# An antibody against the acidic face of a clostridial DUF5655 domain

The surface covered here is mostly helical and mostly acidic. Glutamates and aspartates line one helix and continue into a nearby loop, while an arginine adds a spot of positive charge. Between the charges lie greasier patches of phenylalanine, tyrosine and leucine. A binder has to satisfy both characters at once.

The target is a DUF5655 domain-containing protein from *Clostridium beijerinckii*. The binder is an antibody Fv, with a heavy chain (HC) and a light chain (LC), each numbered sequentially from its first residue.

Target sequence: MIVYTEEDHFKNSSEEIIDLYNRIKEYITSLNDNITIKAKKLEIGFVYNNKIMIDIHLQKRALKIWLSTKWGTIDDSKHLAKDMSKTGHWGNGDYVIQISDDEELEYIFSLIKQVYKIKSNNITY

Starting binder: VH: EVQLVQSGAEVKKPGESLKISCRGSGYDFTRSYIGWVRQMPGKGLEWMGIIKPKSDRTRYSPSFQGQVTISADKSINTAYLQWSSLKASDTAMYYCARGSFFAPRRRVGFDYWGQGTLVTVSS VL: DIQMTQSPSSLSASVGDRVTITCRASQSIIFYLNWYQQKPGKTPKLLIYAASNLQSGVPSRFSGSGSGTDFTLTISSLQPEDFATYYCQQDLLSFRLSFGQGTKVEIK

In silico complex, binder last:
């Protein structure tokens, strides 16, 4: 079985994007001690209750962030996320966000918190 | 070794312009941020703004937006703080400081500071 | 903007005392909290970064703790050279930094 690490993903990115990723990672993991990290071949997944809630793809100069929820279930008043139900198969959810700096970071945290609340209320076995 | 060397003390009159400097050495100037911090006599530290020399991106504290200009010249590893028209209330010590935000080492804060530039504005 | 509030604003303590200074953020800053020391007439010096990491060259009597909104700087055994003002500062948002108002530590 091939095991990927976060470090494997850092090789594809700049120091600035790695720093941005780490701030997002630390926010996500601060929400609950039971959130775990699963590095995959192309993405880093954040797992809660045995389901991915967030996927992150590190590019050279950007991050792509998938919010693992059905389109329409979170309040994205700034329209920062793109509706993936129309285009496809990247990530594990209907919301994708692409950023290259921290200007919208507080807002992105608010979206992540909404996904977390959905996942914490929808426990399945 | 990392050093930030600021320009010398200034004595000015109200209405005059001023540009003070902060030269970095001993590190890659373009891989960090330079922050400017004001300390009025007997008071605490106030963040004025920052610049990322690589991209020239600046951000100002709301209290200082429109009051000063922050700039950089990466060809000579220097950041600047500039007033178009000084006021007596601008009398203060002004520090530049280096910020660095690199994974995997976590953010370090302002790890190196310039020696300060005393600006005195009086009639 | 994230407001940083330090407590107390000043304190007096004897050499050898354990000193505790607190810093509260108006919203969660996770662990992106730094502590600085400024002695009278001197430039500020970084003591602690990322809430609990001791900067190189800083004596081990200094330690930091906390996360979220509540943070503490501790001096385990106060020394005469620790007479200074201490500032906390958040850097979660690179372009929206803020300092606490400072805590002055005086030696009895």
């Amino acid at each position: 079985m091939i095991v990927y690490t976060e470090e494997d993903h850092f090789k594809n990115s700049s120091e600035e994007i790695i720093d941005l990723y780490n701030r997002i990672k630390e926010y996500i993991t601060s929400l609950n001690d039971n959130i775990t990290i699963k590095a995959k071949k192309l993405e880093i997944g954040f797992v809660y209750n045995n389901k991915i809630m967030i996927d992150i793809h590190l590019q050279k100069r950007a991050l792509k962030i998938w919010l693992s929820t059905k389109w329409g279930t979170i309040d994205d008043s700034k329209h920062l996320a793109k509706d993936m139900s129309k285009t496809g198969h990247w990530g594990n959810g209907d919301y994708v966000i692409q950023i290259s700096d921290d200007e919208e970071l507080e807002y992105i945290f608010s979206l992540i918190k909404q996904v977390y609340k959905i996942k914490s209320n929808n426990i399945t076995y | 070794e990392v050093q930030l060397v600021q320009s010398g003390a200034e004595v000015k009159k109200p209405g005059e312009s001023l540009k003070i400097s902060c030269r970095g050495s001993g590190y890659d100037f373009t891989r960090s941020y330079i922050g400017w911090v004001r300390q009025m006599p007997g008071k605490g530290l106030e963040w004025m703004g920052i610049i990322k020399p690589k991209s020239d991106r600046t951000r100002y504290s709301p209290s200082f937006q429109g009051q000063v200009t922050i700039s950089a010249d990466k060809s000579i590893n220097t950041a600047y703080l500039q007033w178009s028209s000084l006021k007596a209330s601008d009398t203060a010590m002004y520090y530049c400081a280096r910020g660095s935000f690199f994974a995997p080492r976590r953010r370090v804060g302002f790890d190196y500071w310039g020696q300060g530039t005393l600006v005195t504005v009086s009639s | 903007d994230i407001q940083m509030t330090q407590s107390p604003s000043s304190l007096s303590a004897s050499v050898g005392d354990r000193v505790t200074i607190t810093c509260r953020a108006s919203q969660s800053i996770i662990f992106y909290l730094n502590w600085y020391q400024q002695k009278p007439g001197k430039t500020p010096k970084l003591l602690i970064y990322a809430a609990s990491n001791l900067q190189s060259g800083v004596p081990s009597r200094f330690s930091g703790s906390g996360s979220g909104t509540d943070f503490t700087l501790t001096i385990s055994s106060l020394q005469p050279e620790d007479f200074a003002t201490y500032y906390c500062q958040q850097d979660l948002l690179s372009f929206r930094l803020s300092f606490g108002q400072g805590t002055k530590v005086e030696i009895k």

Everything below is computed: the structures are models, and the verdicts come from predicted interface scores, not measured affinities. Whether any of these antibodies really binds is unknown.

In the starting model, HC Arg31, Lys52, Arg57, Arg59 and Arg107 form salt bridges with target Glu15, Glu16, Asp101, Glu103 and Asp19, respectively. The LC covers target Arg23, Glu26, Tyr27, Leu105 and Phe109. Each candidate below is compared with the reference, the best design so far.

## LC: threonine in place of Ser94

If threonine replaces LC Ser94, in the third CDR loop, is the complex with the target more or less stable? More stable, according to the prediction, so Thr94 enters the reference.

Serine hydrogen-bonds to target Asp102 through both its backbone and its side chain, and threonine keeps both bonds. The mutation adds only a methyl group to a side chain that still has its hydroxyl. The listed contacts are unchanged, so they don't explain the gain.

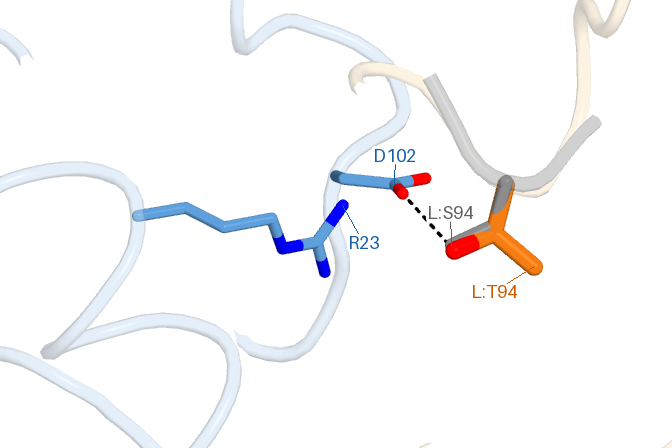
LC threonine in place of Ser94, near target Arg23 and Asp102; the old side chain is gray, the new one orange and the target's residues blue. Dashes in these pictures mark polar contacts in a single prediction; the text follows the consensus of the predictions, so the two can differ.

## LC: phenylalanine in place of Tyr32

How well does the antibody bind with phenylalanine in place of LC Tyr32, in the first CDR loop? Probably far less well than before, so the reference keeps its tyrosine.

Tyr32 packs against target Arg23 and Glu26. With Phe32, the model no longer places the residue reliably. Phenylalanine keeps the aromatic ring and loses only the hydroxyl, so that polar group may matter beside two charged residues, although no hydrogen bond from it appears in the model.

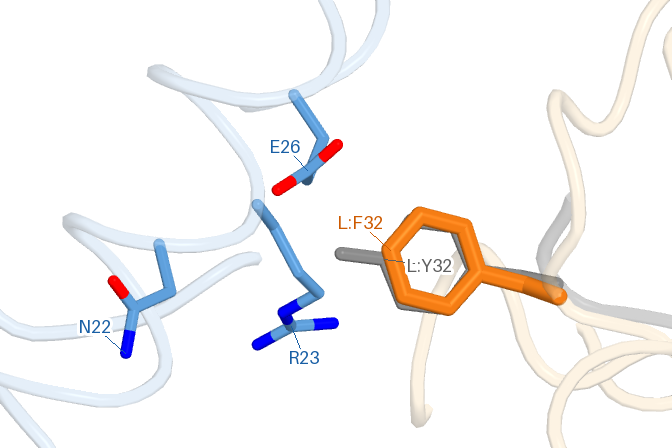
LC phenylalanine in place of Tyr32, near target Asn22, Arg23 and Glu26.

## LC: proline in place of Phe95

Is proline in place of LC Phe95, in the third CDR loop, a better binder, a worse one or an equivalent? A better one, by prediction, and Pro95 joins the reference.

The contacts seem to argue the other way. Phe95 packs on target Asp102, whereas proline only grazes Asp102 and Glu103, and the neighboring Thr94 loses its backbone hydrogen bond to Asp102 in this model. One possible reason is that proline stiffens the loop, but the contacts themselves don't account for the gain.

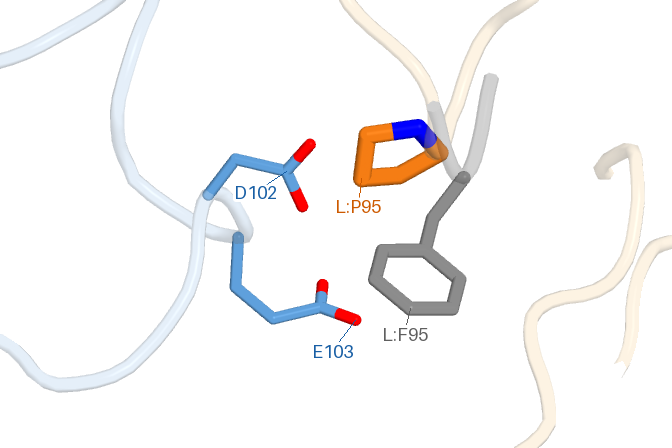
LC proline in place of Phe95, near target Asp102 and Glu103.

## HC: glutamine in place of Arg57 and lysine in place of Arg59; LC: valine in place of Ile30

With these three mutations together, is the complex more or less stable? More stable, the prediction says, and all three are carried forward.

In the second HC loop, Arg57 gives up its salt bridge with target Asp101, and Gln57 makes no steady contact. Lys59, however, now forms salt bridges with both Asp101 and Asp102, where Arg59 paired with Asp102 and packed on Glu103. In the first LC loop, Val30 still packs on target Glu26 and Tyr27, and adds Ser30. Lysine may be taking over the charge pairing that Arg57 provided, but the three changes can't be credited separately.

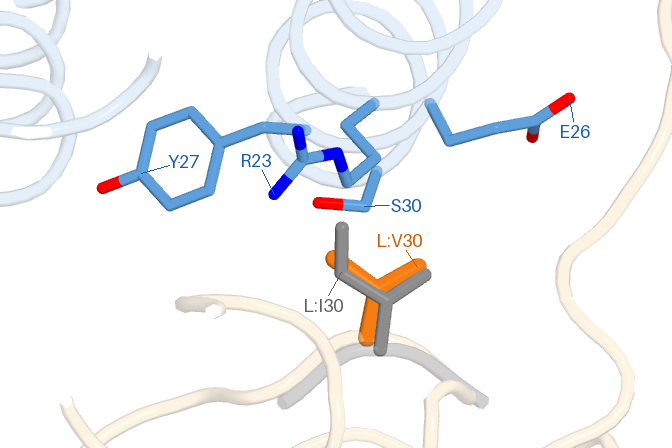
LC valine in place of Ile30, near target Arg23, Glu26, Tyr27 and Ser30.

## LC: histidine in place of Phe31, phenylalanine in place of Leu92 and aspartate in place of Pro95

How well does the antibody bind with all three LC mutations? Probably far less well, so none is kept.

In the reference, Phe31 packs on target Glu26, Leu92 packs on Arg23 and Phe109 while its backbone hydrogen-bonds to Arg23, and Pro95 packs on Asp102. None of the three replacements settles into a reliable position. Asp95 would bring negative charge toward an already acidic loop, a likely source of repulsion, but its share of the loss can't be separated out.

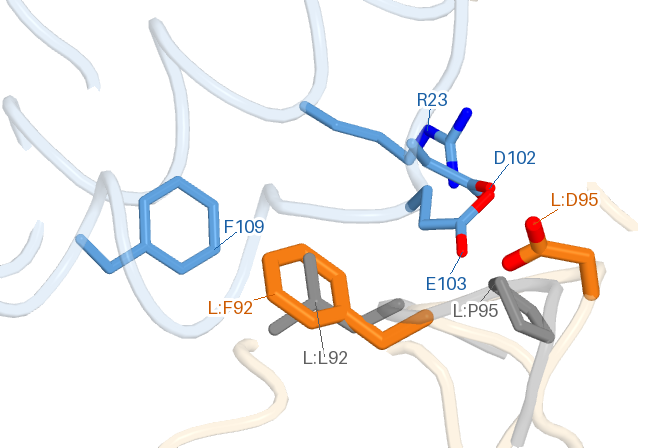
LC phenylalanine in place of Leu92 and aspartate in place of Pro95, near target Arg23, Asp102, Glu103 and Phe109.

## HC: tyrosine in place of Lys59 and lysine in place of Arg107; LC: arginine in place of Thr94

Is this triple candidate better, worse or equivalent? Much worse, by prediction, and the reference stands.

Lys59 holds salt bridges with target Asp101 and Asp102. Arg107, in the third HC loop, pairs with Asp19 and packs on it and on Arg23, despite the like charge of the latter. LC Thr94 hydrogen-bonds to Arg23 and Asp102. All three replacements are poorly placed in the model. Tyrosine gives up the positive charge at position 59, which probably hurts, but the result belongs to the trio.

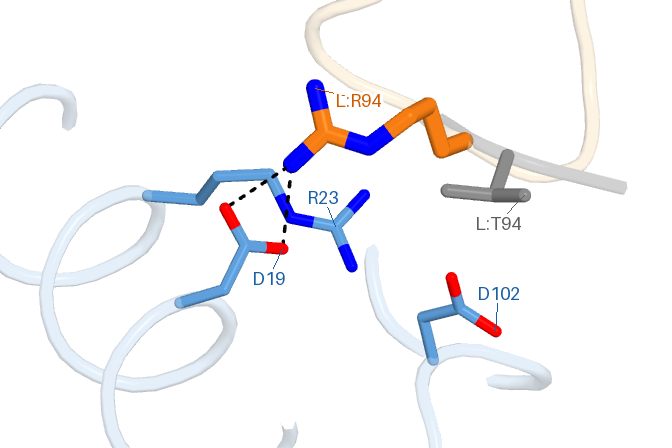
LC arginine in place of Thr94, near target Asp19, Arg23 and Asp102.

## LC: arginine in place of Pro95

If arginine alone replaces LC Pro95, is the complex more or less stable? Less stable, according to the prediction, so proline stays.

This is a useful surprise. Arg95 packs on target Asp101 and Asp102 and forms salt bridges with both, and the adjacent LC Arg96 gains one with Glu103. Proline offers only packing on Asp102. More charge pairing therefore doesn't bring a better prediction here. Perhaps the loop benefits from proline's rigidity, but the contacts don't show why.

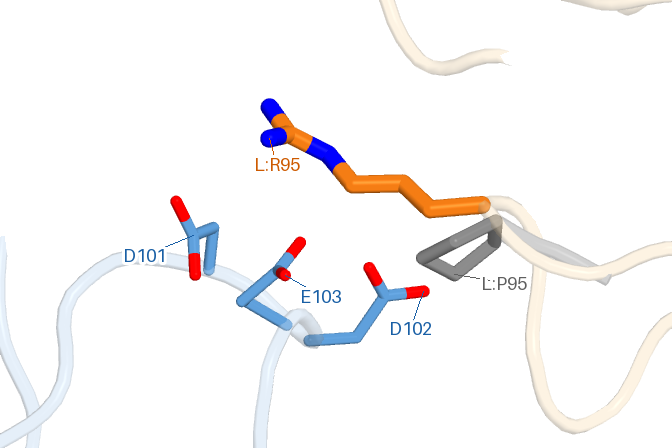
LC arginine in place of Pro95, near target Asp101, Asp102 and Glu103.

## LC: tyrosine in place of Leu93

How well does the antibody bind with tyrosine in place of LC Leu93, in the third CDR loop? Probably about as well as before. With no clear gain, the reference keeps leucine.

Leu93 packs on target Leu105 and Glu106. The larger, aromatic Tyr93 keeps those contacts and reaches Phe109 too. Elsewhere, the model loses HC Phe101's packing on Asp19, the backbone hydrogen bond from LC Asp1 to Glu106, and Thr94's hydrogen bond to Arg23. The local gain may be offset by these losses.

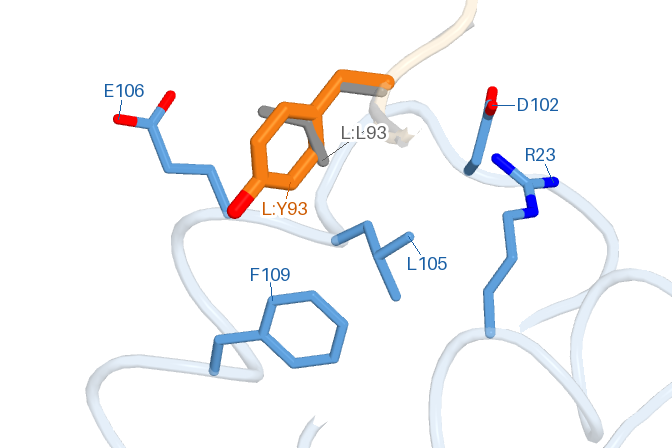
LC tyrosine in place of Leu93, near target Arg23, Asp102, Leu105, Glu106 and Phe109.

## HC: proline in place of Arg31 and tryptophan in place of Phe101; LC: leucine in place of Tyr32

Better binder, worse binder or equivalent? Much worse, the prediction says, and all three mutations are dropped.

In the reference, HC Arg31 forms a salt bridge with target Glu15, HC Phe101 packs on Asp19, and LC Tyr32 packs on Arg23 and Glu26. The model can't position any of the replacements with confidence. Proline can't supply the charge that pairs with Glu15, a plausible part of the loss, though the candidate doesn't isolate it.

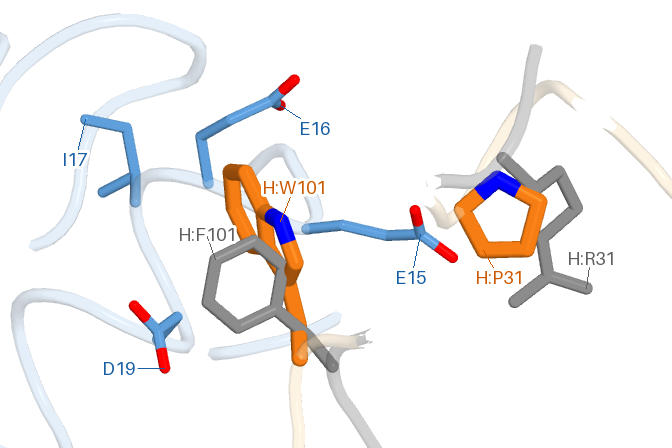
HC proline in place of Arg31 and tryptophan in place of Phe101, laid onto the earlier design's pose, near target Glu15, Glu16, Ile17 and Asp19.

## LC: valine in place of Tyr32, aspartate in place of Leu92 and proline in place of Thr94

With these three LC mutations, is the complex more or less stable? Far less stable, by prediction. The reference is unchanged.

Tyr32 and Leu92 both pack on target Arg23, with Leu92 also against Phe109, and Thr94 hydrogen-bonds to Arg23 and Asp102. None of the new residues has a dependable position. Aspartate is a poor match for the greasy Phe109, and proline has no hydroxyl to replace threonine's. Either could contribute, as could the loss of Tyr32.

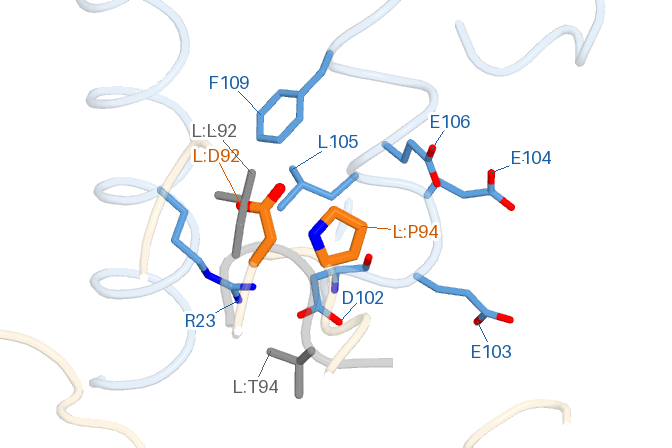
LC aspartate in place of Leu92 and proline in place of Thr94, laid onto the earlier design's pose, near target Arg23, Asp102, Leu105 and Phe109.

## LC: phenylalanine in place of Tyr32, on the current reference

The reference has changed since this mutation was first tried. How well does the antibody bind with Phe32 now? Probably far less well than before, so tyrosine stays.

Tyr32 again packs on target Arg23 and Glu26, and Phe32 again lacks a reliable position. Because the ring is retained, the missing hydroxyl remains the likeliest culprit, even though the listed contacts give it no specific partner.

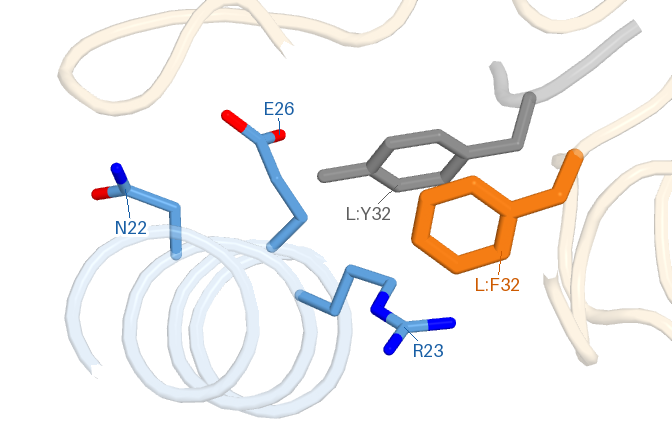
LC phenylalanine in place of Tyr32 on the current reference, near target Asn22, Arg23 and Glu26.

## LC: leucine in place of Val30

Is leucine in place of LC Val30 better, worse or equivalent? Much worse, by prediction, and valine stays.

Leu30 still packs on target Glu26 and Tyr27 but loses Ser30. The model also loses LC Asp1's backbone hydrogen bond to Glu106 and Thr94's hydrogen bond to Arg23. Leucine is as greasy as valine but larger and differently branched, so shape may be what counts. The few lost contacts hardly explain so large a drop.

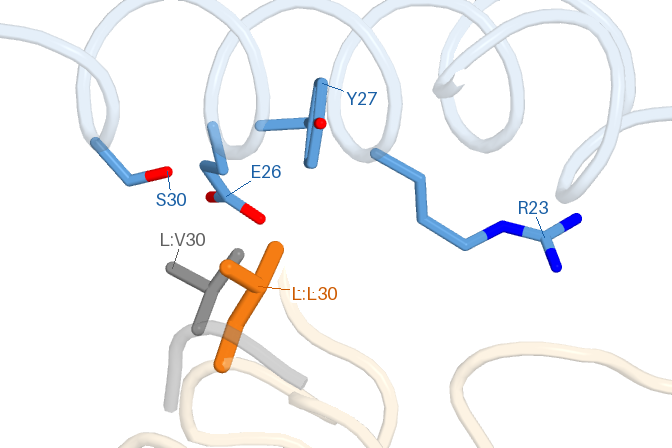
LC leucine in place of Val30, near target Arg23, Glu26, Tyr27 and Ser30.

## LC: alanine in place of Val30, valine in place of Phe31 and glutamine in place of Leu93

Do these three LC mutations make the complex more or less stable? Far less stable, the prediction says, so none is adopted.

Val30 packs on target Glu26, Tyr27 and Ser30, Phe31 on Glu26, and Leu93 on Leu105 and Glu106. The replacements have no settled positions. Alanine and valine are smaller than the residues they replace, and glutamine is more polar, so the candidate probably sacrifices greasy packing. Which change costs most is unknown.

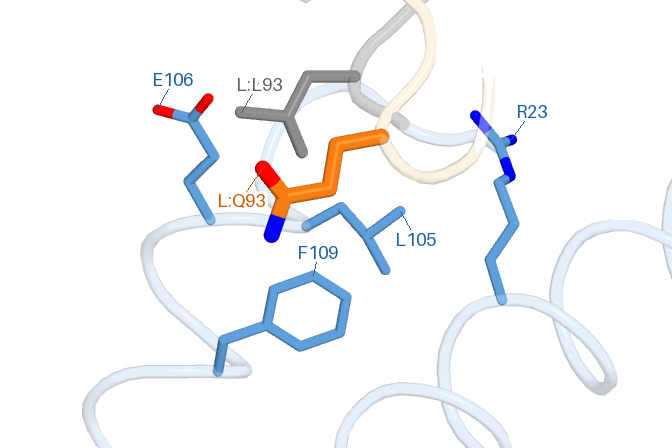
LC glutamine in place of Leu93, near target Arg23, Leu105, Glu106 and Phe109.

## HC: tyrosine in place of Arg107

How well does the antibody bind with tyrosine in place of HC Arg107? Probably far less well, and arginine remains.

Arg107 forms a salt bridge with target Asp19 and packs on Asp19 and Arg23. Tyr107 is not confidently placed. Tyrosine can't replace the positive charge that pairs with Asp19, which is the likely reason for the drop. Here the mutation stands alone, so the loss can be assigned to this position.

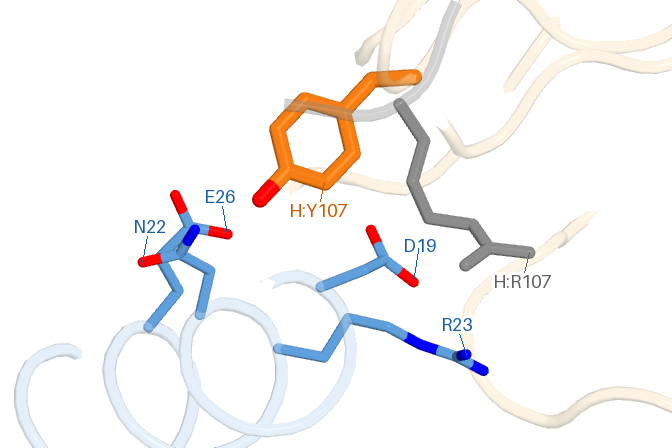
HC tyrosine in place of Arg107, near target Asp19, Asn22, Arg23 and Glu26.

## HC: asparagine in place of Lys59 and arginine in place of Phe101; LC: serine in place of Leu93

Better, worse or equivalent? Much worse, by prediction, and the reference holds.

Lys59 pairs with target Asp101 and Asp102, HC Phe101 packs on Asp19, and LC Leu93 packs on Leu105 and Glu106. All three new residues are uncertain in the model. Asparagine lacks lysine's charge, and serine is too small and polar to replace leucine's packing. Both probably hurt, but the candidate can't apportion the blame.

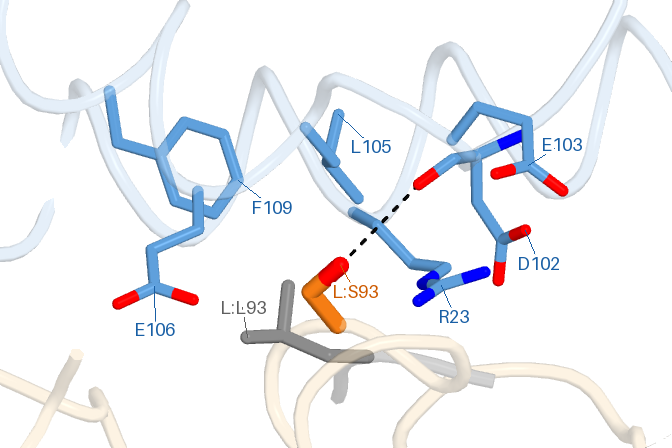
LC serine in place of Leu93, near target Arg23, Asp102, Leu105, Glu106 and Phe109.

## HC: tyrosine in place of Lys52

If tyrosine replaces HC Lys52, in the second CDR loop, is the complex more or less stable? Less stable, according to the prediction, so lysine is kept.

Both residues pack on target Glu16. Lysine, however, carries a positive charge beside that glutamate, and tyrosine doesn't. Losing this attraction is a reasonable explanation, even though the reference model shows packing here, not a salt bridge.

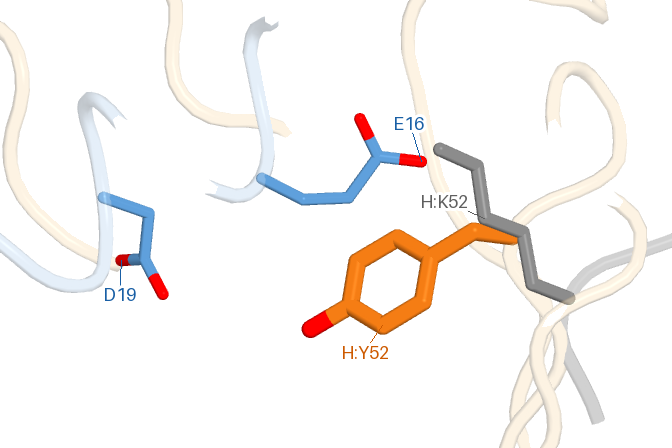
HC tyrosine in place of Lys52, near target Glu16 and Asp19.

## The best design

The best design is the reference that has stood since the triple mutation. It carries HC Gln57 and Lys59, and LC Val30, Thr94 and Pro95. It is predicted to bind far better than the starting antibody, with moderate confidence in the modelled interface.

Final binder: VH: EVQLVQSGAEVKKPGESLKISCRGSGYDFTRSYIGWVRQMPGKGLEWMGIIKPKSDQTKYSPSFQGQVTISADKSINTAYLQWSSLKASDTAMYYCARGSFFAPRRRVGFDYWGQGTLVTVSS VL: DIQMTQSPSSLSASVGDRVTITCRASQSIVFYLNWYQQKPGKTPKLLIYAASNLQSGVPSRFSGSGSGTDFTLTISSLQPEDFATYYCQQDLLTPRLSFGQGTKVEIK

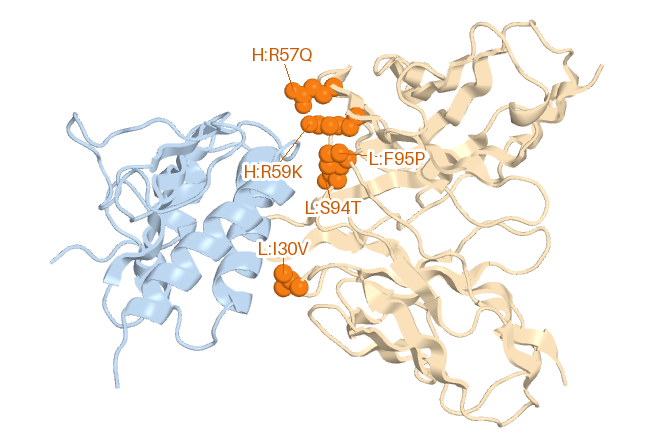
The whole final complex, with the target pale blue, the binder pale orange, and the side chains that differ from the start shown as orange spheres.

## What this target wants from a binder

The predictions favor positive charge on the HC, facing the target's acids. Arg107 opposite Asp19 has the clearest support, since tyrosine there is costly by itself. Lys52 beside Glu16 is also better than tyrosine. Lys59 suits Asp101 and Asp102, and Arg31 suits Glu15, but their replacements were tested only in groups, so that advice is more tentative. The same caution applies to keeping Phe101 against Asp19.

On the LC, the predictions favor tyrosine at position 32, where even phenylalanine is a large step down. Position 30 seems to want a compact, branched, greasy residue: valine works within the best design, and leucine does not. Position 93 accepts leucine or tyrosine against Leu105 and Glu106, while the small or polar replacements appear only in losing groups. Leu92 and Phe31 also look worth keeping, on similarly mixed evidence. Threonine is favored over serine at position 94, near Arg23 and Asp102.

Position 95 carries the broadest warning. Proline is predicted to beat both phenylalanine and arginine, although arginine makes more salt bridges. On this acidic surface, positive charge helps in particular places, and adding more of it isn't automatically an improvement. The patterns to avoid are removing charge opposite Asp19 or Glu16, stripping the hydroxyl from Tyr32, and judging a mutation by its contact list alone.